Engineer: The target is a winged helix family transcriptional regulator from Actinomycetes: MIKVQEISIDPSTRRAWRAGEEITLSRKEFDLVHALITRAGDIVTRDELMREVWHTSFWTSSKTIDVHLGWVRRKLGDDSRRPHLITTIRGKGLRFEKSSPAA

The starting nanobody, numbered sequentially along its chain, is: QVQLQESGGGLVQAGGSLRLSCAASRSDFRIVLANWYRQPPGMQRELVATIDDSGVTEYADSVKGRFTISRDRARNTVYLQMNSLKPEDTGVYYCNALLYDYAEDDPDLYWGQGTQVTVSS

In silico complex, binder last:
């Protein structure tokens, strides 16, 4: 069981919760969240995500990641304009935030 | 089992045209995002064109104005119209698509087997 902010996941059962309520993630959505949340606070590069989630060693576009990120944000309740869970770090990658930004 | 099938490659003289097709083998899958990649001889695979579910397109600078990506939703097919072909366009062209499986609700990324395009001087 891994918990960061209001999000919990169980990699052994591939189940996920938002504030105690179970949510359904597709396989790749789960794998994307898993790769980020296990490294909460750290930047995970787009190359690492494509390799780990989609098992590919060649790519020139991250649109696959961006499509899934949009779906994930919706399911996690993360605002794409001002996210509190998953931040895009321009030119570097994605980061699952350890804590919500202060008001 | 769903597959992506490319067709339309071949040998063409410089300045000629080809139209590549990429079809999803099953109608219960929807193309959410489609890409054409190419691998020139002895080089890495590179992105050529992208079309998303909204129909928004993007192109590599090297092909802008000469290549057009499009889709036919009824035939579950994506096309790459290649005009004004140059010897530098020679390579294996691969279809790559994010397919949404309505039955399983489990979208995933699929690759075609590739189709050879050879542009002679």
């Amino acid at each position: 069981m891994i918990k960061v902010q209001e999000i919990s996941i169980d990699p052994s059962t591939r189940r996920a919760w938002r504030a105690g309520e179970e949510i359904t993630l597709s396989r790749k959505e789960f794998d994307l969240v898993h790769a980020l949340i296990t490294r909460a606070g750290d930047i995970v590069t787009r190359d690492e995500l494509m390799r780990e989630v989609w098992h590919t060693s060649f790519w020139t576009s991250s649109k696959t990641i961006d499509v899934h990120l949009g779906w994930v944000r919706r399911k996690l309740g993360d605002d794409s304009r001002r996210p509190h869970l998953i931040t895009t770090i321009r030119g570097k990658g994605l980061r699952f935030e350890k804590s919500s930004p202060a008001a | 089992q769903v597959q992506l099938q490319e067709s339309g490659g071949g040998l063409v003289q410089a300045g000629g045209s080809l139209r590549l097709s990429c079809a999803a083998s099953r109608s219960d899958f929807r193309i959410v995002l489609a890409n054409w990649y190419r691998q020139p001889p002895g080089m890495q695979r590179e992105l050529v064109a992208t079309i998303d579910d909204s129909g928004v397109t993007e192109y590599a600078d090297s092909v802008k104005g000469r290549f057009t990506i499009s889709r036919d939703r009824a035939r579950n097919t994506v096309y790459l119209q290649m005009n004004s072909l140059k010897p530098e366009d020679t390579g294996v062209y691969y279809c790559n698509a994010l397919l949404y499986d309505y039955a399983e609700d489990d979208p995933d990324l699929y690759w075609g087997q590739g189709t050879q395009v050879t542009v002679s001087s």

Analyst: All structures and outcomes here are computed predictions, not measurements.

Engineer: What do Leu98Thr, Asp106Thr and Pro107Tyr do in the binder's CDR3? Leu98 rests on target Val67, His68 and Trp71, Asp106 forms a salt bridge with target Arg27, and Pro107 meets Trp71.

Analyst: Computed binding goes down sharply, and no reliable pose emerges. Lost charge, lost hydrophobic surface or added bulk could each contribute.

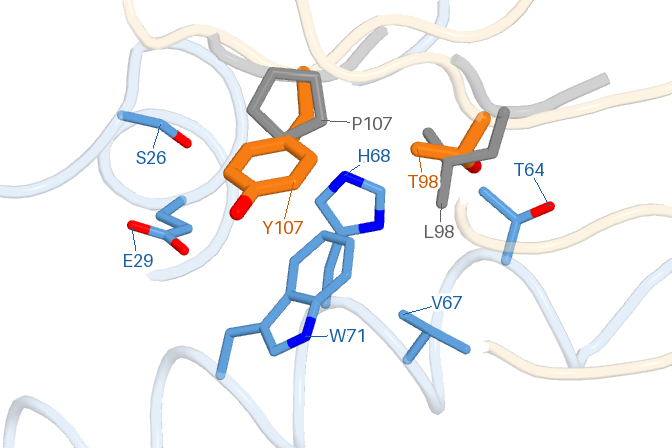
Pro107Tyr and Leu98Thr near target Val67, His68 and Trp71, with old side chains gray, new ones orange and target residues blue. The close-ups each come from a single predicted structure, whose polar contacts are dashed; the discussion ignores those that don't recur across predictions.

Engineer: And Pro107Trp alone, replacing that contact with target Trp71?

Analyst: It is predicted to be strongly deleterious, with the binder's placement uncertain. There may be too little room for an indole.

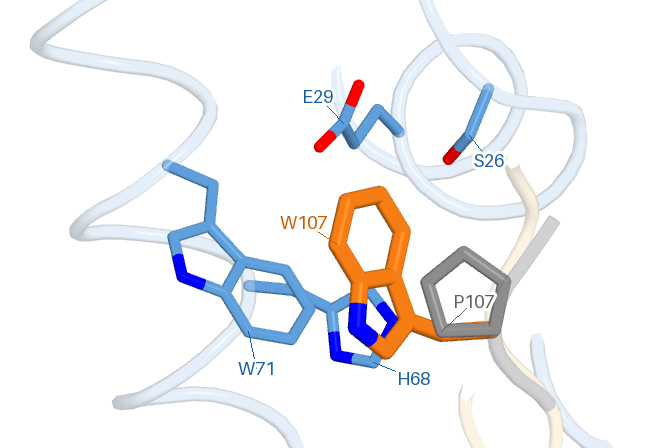
Pro107Trp near target His68 and Trp71.

Engineer: What about Val32Ile, Asp108Gly and Leu109Arg? Val32 in CDR1 touches target Trp71. In CDR3, Asp108 pairs with target Arg27 and Lys28, while Leu109 lies against target Trp54 and Thr64.

Analyst: The mutant badly underperforms in silico and has no dependable pose. Removing an acid and adding a base plausibly suits this positively charged site poorly.

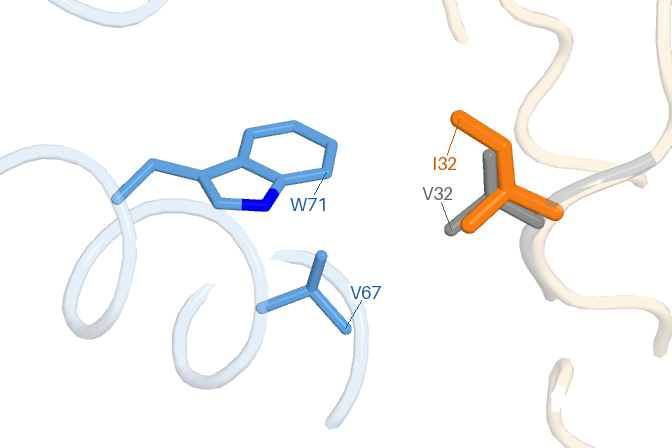
Val32Ile, overlaid on the parent's pose, near target Val67 and Trp71.

Engineer: Consider Thr50Asp, Leu98Thr and Asp106Tyr. Thr50 in CDR2 grazes target Lys63, Leu98 covers target Val67, His68 and Trp71, and Asp106 holds target Arg27.

Analyst: These are heavily disfavored by the calculation, leaving the docking unresolved. Tyrosine cannot make the salt bridge, though any of the three could be responsible.

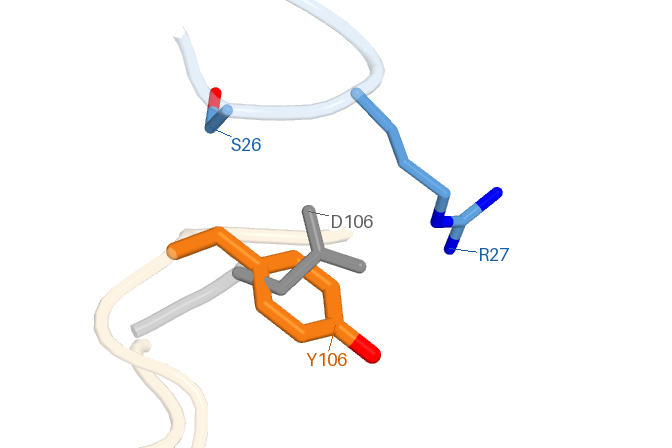
Asp106Tyr, overlaid on the parent's pose, near target Ser26 and Arg27.

Engineer: How about Phe29Tyr, Val56Thr and Pro107Lys? Only the proline has a steady contact, with target Trp71.

Analyst: The set is computed to be very unfavorable, without a trustworthy pose. A long, charged side chain at 107 is a plausible but unisolated cause.

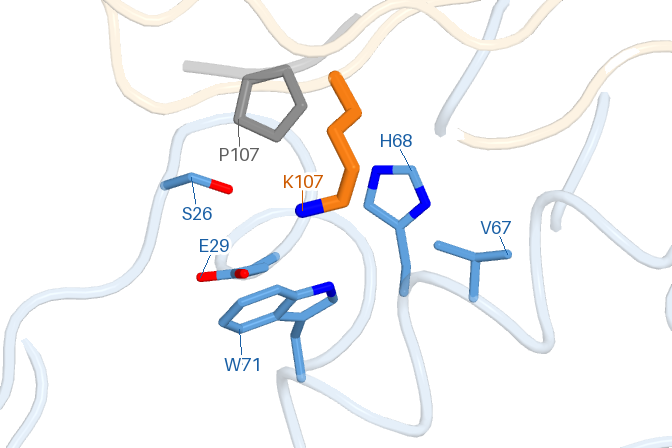
Pro107Lys near target Glu29, His68 and Trp71.

Engineer: And Leu33Val, Asp52Thr and Asp106Phe? Leu33 in CDR1 contacts target Lys63 and Thr64, while the aspartates pair with target Lys63 and Arg27, respectively.

Analyst: Computed binding goes down steeply, and no convincing complex forms. Giving up two salt bridges together may be costly.

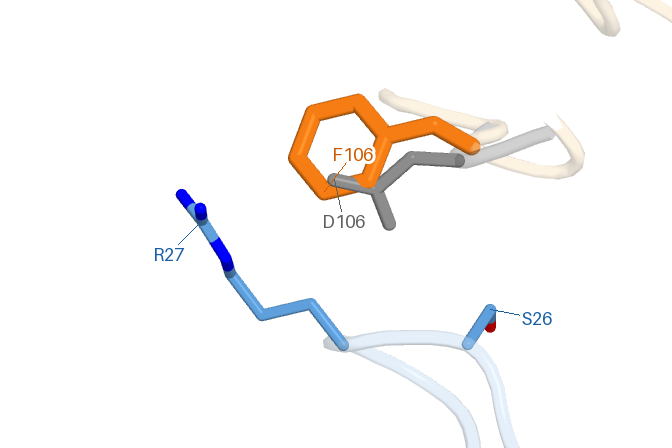
Asp106Phe near target Ser26 and Arg27.

Engineer: What does Leu109Phe do alone, where leucine sits against target Trp54 and Thr64?

Analyst: It underperforms in silico by a wide margin. Phenylalanine keeps both partners, and binder Asp52 gains packing against target Lys63, so the contacts don't explain the drop.

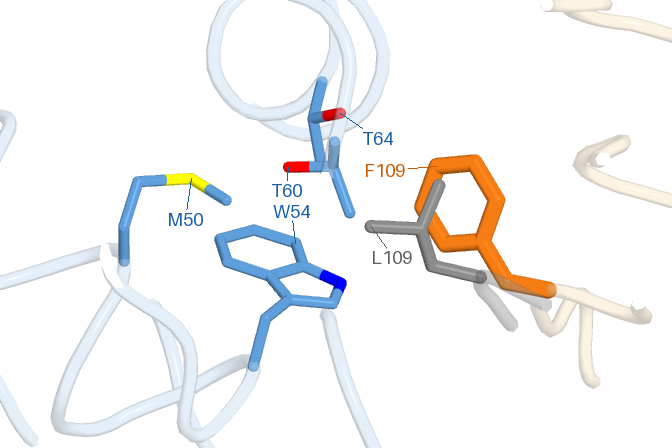
Leu109Phe near target Met50, Trp54 and Thr64.

Engineer: What of Asn35Gln and Pro107Ala? Asn35 in CDR1 has no lasting contact, and Pro107 leans on target Trp71.

Analyst: The pair is predicted to be beneficial, and the mutant becomes the parent sequence. Gln35 hydrogen-bonds to target Ser61, probably through its longer reach, and Ala107 still meets Trp71. Binder Asp106 gains a hydrogen bond to target Ser26, although Asp52 loses its salt bridge and Leu98 leaves Trp71. Either mutation could account for the gain.

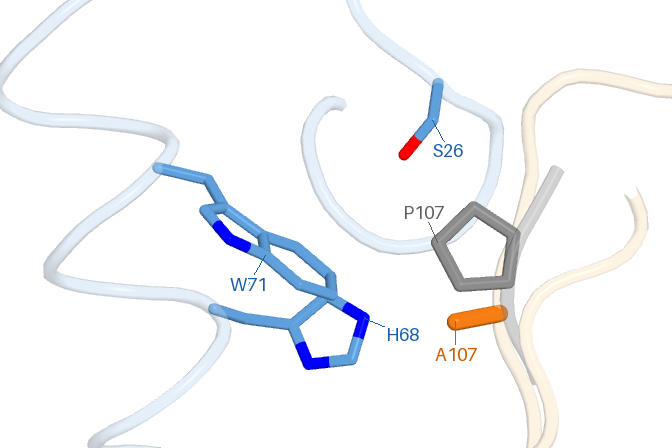
Pro107Ala near target Ser26, His68 and Trp71.

Engineer: From there, what about Leu33Phe, Asn96Asp and Asp106Ala? Leu33 touches target Lys63, Asn96 in CDR3 brushes target Thr60, and Asp106 hydrogen-bonds to target Ser26 and the backbone of Arg27 and Lys28.

Analyst: They are strongly disfavored by the calculation. Phe33 extends to target Thr64 and Val67, and Asp96 stays marginal, but Ala106 only skims Ser26. Binder Glu58 also loses its salt bridge to Lys63. The missing hydrogen bonds at 106 may outweigh the added packing.

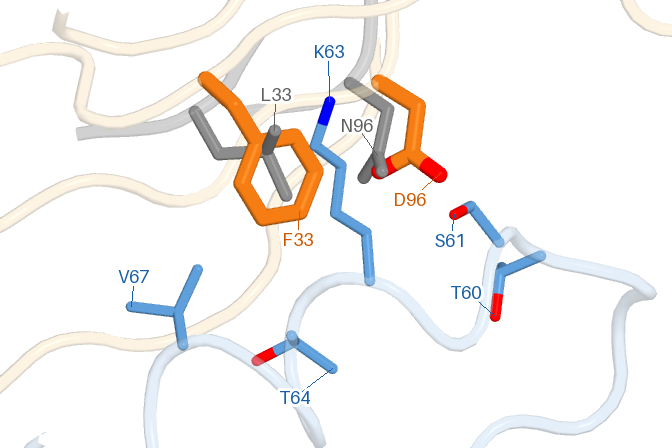
Leu33Phe and Asn96Asp near target Thr60, Lys63, Thr64 and Val67.

Engineer: And Gln35Asn, Asp105Gly and Leu109Pro? Gln35 bonds to target Ser61, Asp105 grazes target Ser26, and Leu109 contacts target Trp54 and Thr64.

Analyst: Computed binding goes down a long way. The Ser61 bond disappears, Pro109 keeps only Trp54, and binder Asp106 loses its bond to target Arg27's backbone. Glycine and proline may also reshape CDR3.

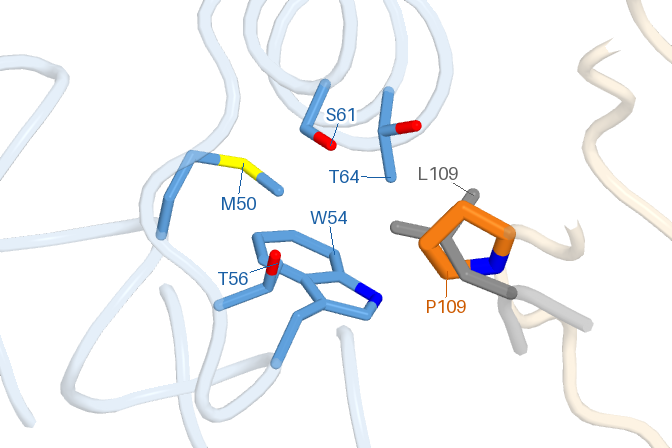
Leu109Pro near target Trp54 and Thr64.

Engineer: How do Asn96Tyr, Leu98His and Leu109Phe fare? The original residues respectively skim target Thr60, cover Val67 and His68, and meet Trp54 and Thr64.

Analyst: They are computed to be highly unfavorable, with no settled pose. Phe109 is costly alone in the starting design, and two more rings may add crowding.

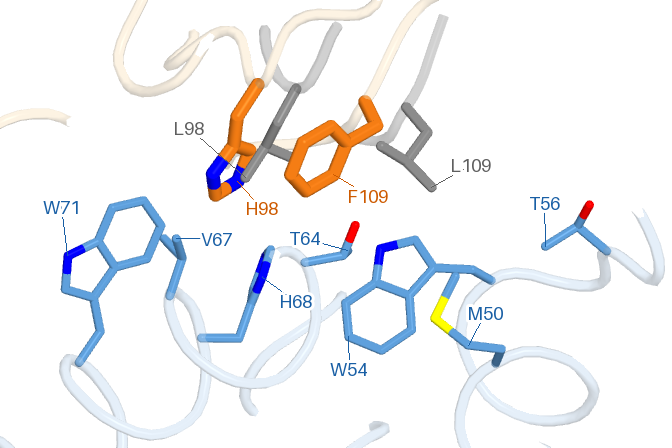
Leu98His and Leu109Phe near target Trp54, Thr64, Val67 and His68.

Engineer: What about just Leu98Asn, at the contact with target Val67 and His68?

Analyst: It is predicted to be severely deleterious. Asn98 hydrogen-bonds to target Thr64 but gives up the leucine's packing, suggesting that a polar bond cannot replace hydrophobic cover here.

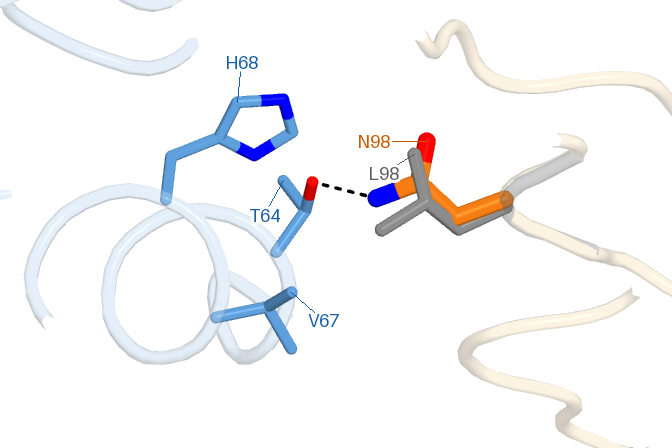
Leu98Asn near target Thr64, Val67 and His68.

Engineer: Take Tyr100Leu, Glu104Asp and Leu109Ile, all in CDR3. The first two positions have no stable contacts, and Leu109 rests on target Trp54 and Thr64.

Analyst: This mutant outperforms in silico and is the new parent sequence. Asp104 forms a salt bridge with target Arg27, Ile109 retains both partners, and Leu100 stays unengaged. Binder Asp106 trades its Ser26 contacts for a salt bridge to target Lys28, while Tyr37 loses packing on target Thr60. Better charge pairing may explain the gain, though no mutation is isolated.

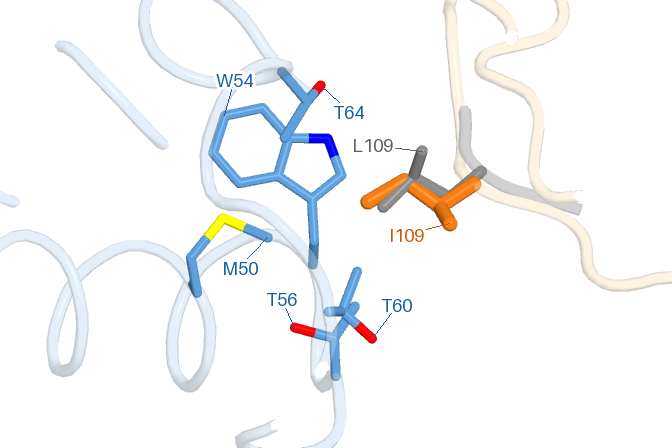
Leu109Ile near target Trp54, Thr60 and Thr64.

Engineer: And Leu33Tyr, where leucine touches target Lys63?

Analyst: Computed binding goes up, so Tyr33 joins the parent sequence. It spreads across target Lys63, Thr64 and Val67 and hydrogen-bonds to Thr64's backbone, while binder Ile109 gains target Thr60. That broader fit apparently outweighs losing binder Glu58's salt bridge to Lys63.

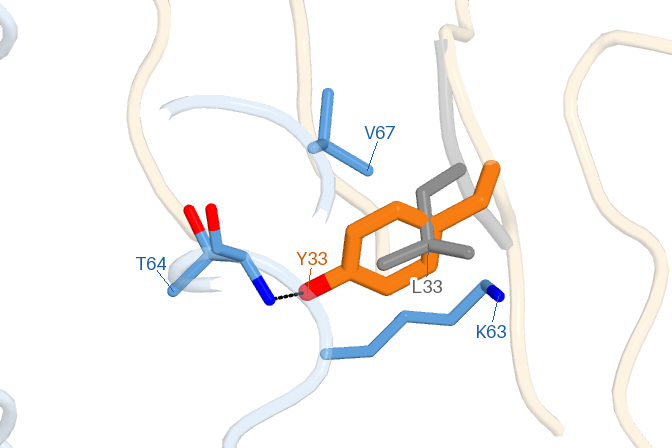
Leu33Tyr near target Lys63, Thr64 and Val67.

Engineer: What does Asp104Gln do, given the aspartate's salt bridge with target Arg27?

Analyst: It is computed to be unfavorable. Neutral glutamine hardly reaches Arg27, which suggests that the charge pair matters.

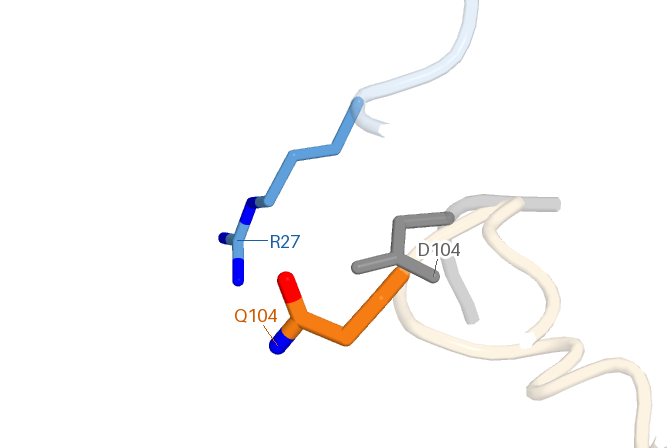
Asp104Gln near target Arg27.

Engineer: How about Tyr33Gln, Leu98Met and Ile109His? Tyr33 spans target Lys63, Thr64 and Val67, Leu98 meets Val67 and His68, and Ile109 contacts Trp54, Thr60 and Thr64.

Analyst: The combination is predicted to be highly deleterious, and its pose is uncertain. Three packing residues change together, two becoming more polar, which probably disrupts the fit.

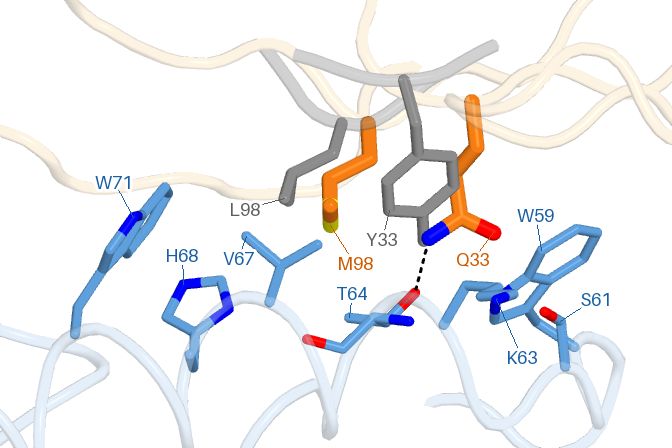
Tyr33Gln and Leu98Met near target Lys63, Thr64, Val67 and His68.

Engineer: And Tyr33Phe, Asp108Thr and Ile109Leu? Tyr33 bonds to target Thr64's backbone, Asp108 pairs with target Lys28, and Ile109 touches target Trp54, Thr60 and Thr64.

Analyst: The mutant underperforms in silico. Phe33 keeps the packing without the hydrogen bond, Thr108 replaces the salt bridge with a hydrogen bond, and Leu109 loses Thr60. Each loss may contribute.

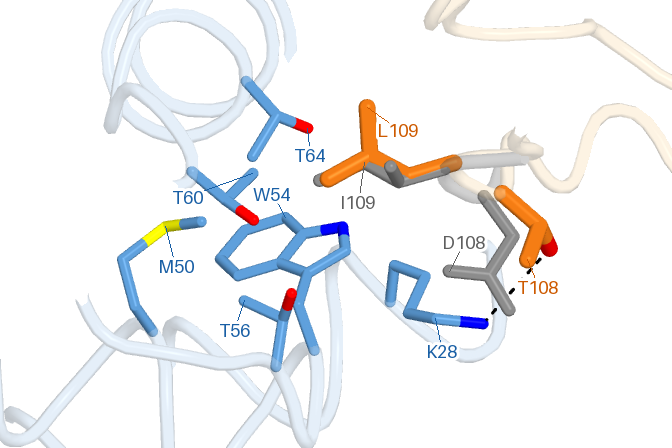
Ile109Leu and Asp108Thr near target Lys28, Trp54, Thr60 and Thr64.

Engineer: What about Val32Ala, Asp104Asn and Ile109Arg? Val32 touches target Trp71, Asp104 pairs with target Arg27, and Ile109 sits on target Trp54, Thr60 and Thr64.

Analyst: Computed binding goes down drastically, with no credible pose. Less packing, a lost acid and a charge at a hydrophobic contact are all possible causes.

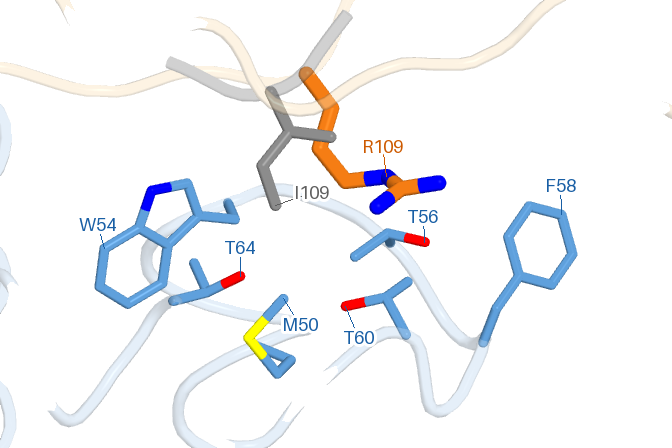
Ile109Arg near target Trp54, Thr60 and Thr64.

Engineer: Which design is best overall?

Analyst: The one carrying Leu33Tyr, Asn35Gln, Tyr100Leu, Glu104Asp, Pro107Ala and Leu109Ile, which far outperforms the start in silico and has a confidently predicted interface: QVQLQESGGGLVQAGGSLRLSCAASRSDFRIVYAQWYRQPPGMQRELVATIDDSGVTEYADSVKGRFTISRDRARNTVYLQMNSLKPEDTGVYYCNALLLDYADDDADIYWGQGTQVTVSS

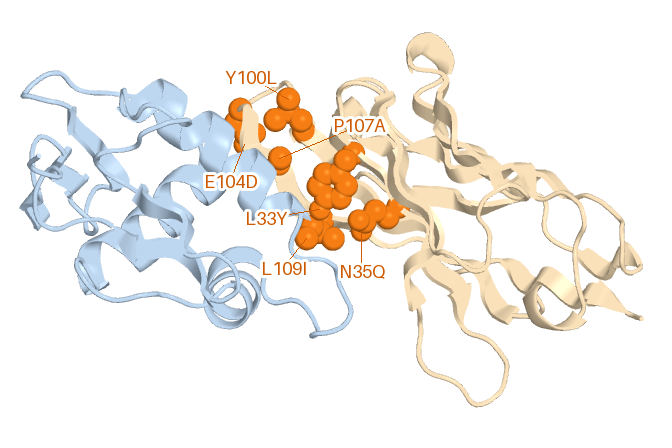
The final complex, with the target pale blue, the binder pale orange and side chains that differ from the start as orange spheres.

Engineer: So what does this target want from a binder?

Analyst: The predictions favor acids at binder positions 104, 106 and 108, facing target Arg27 and Lys28. They also favor aliphatic packing: Leu98 on target Val67 and His68, Ile109 on target Trp54, Thr60 and Thr64, and the compact Val32 and Ala107 on target Trp71. In CDR1, Tyr33 supplies both a ring and a hydrogen bond, while Gln35 reaches target Ser61. Framework residues complete the interface, with Tyr37 bonding to Ser61's backbone and Trp111 lying on target Trp59 and Thr60.

Single mutations argue against tryptophan at 107, phenylalanine at 109, asparagine at 98 and glutamine at 104. Less directly, the combined mutants disfavor removing the other CDR3 acids that pair with the target or placing positive charge at 107 or 109.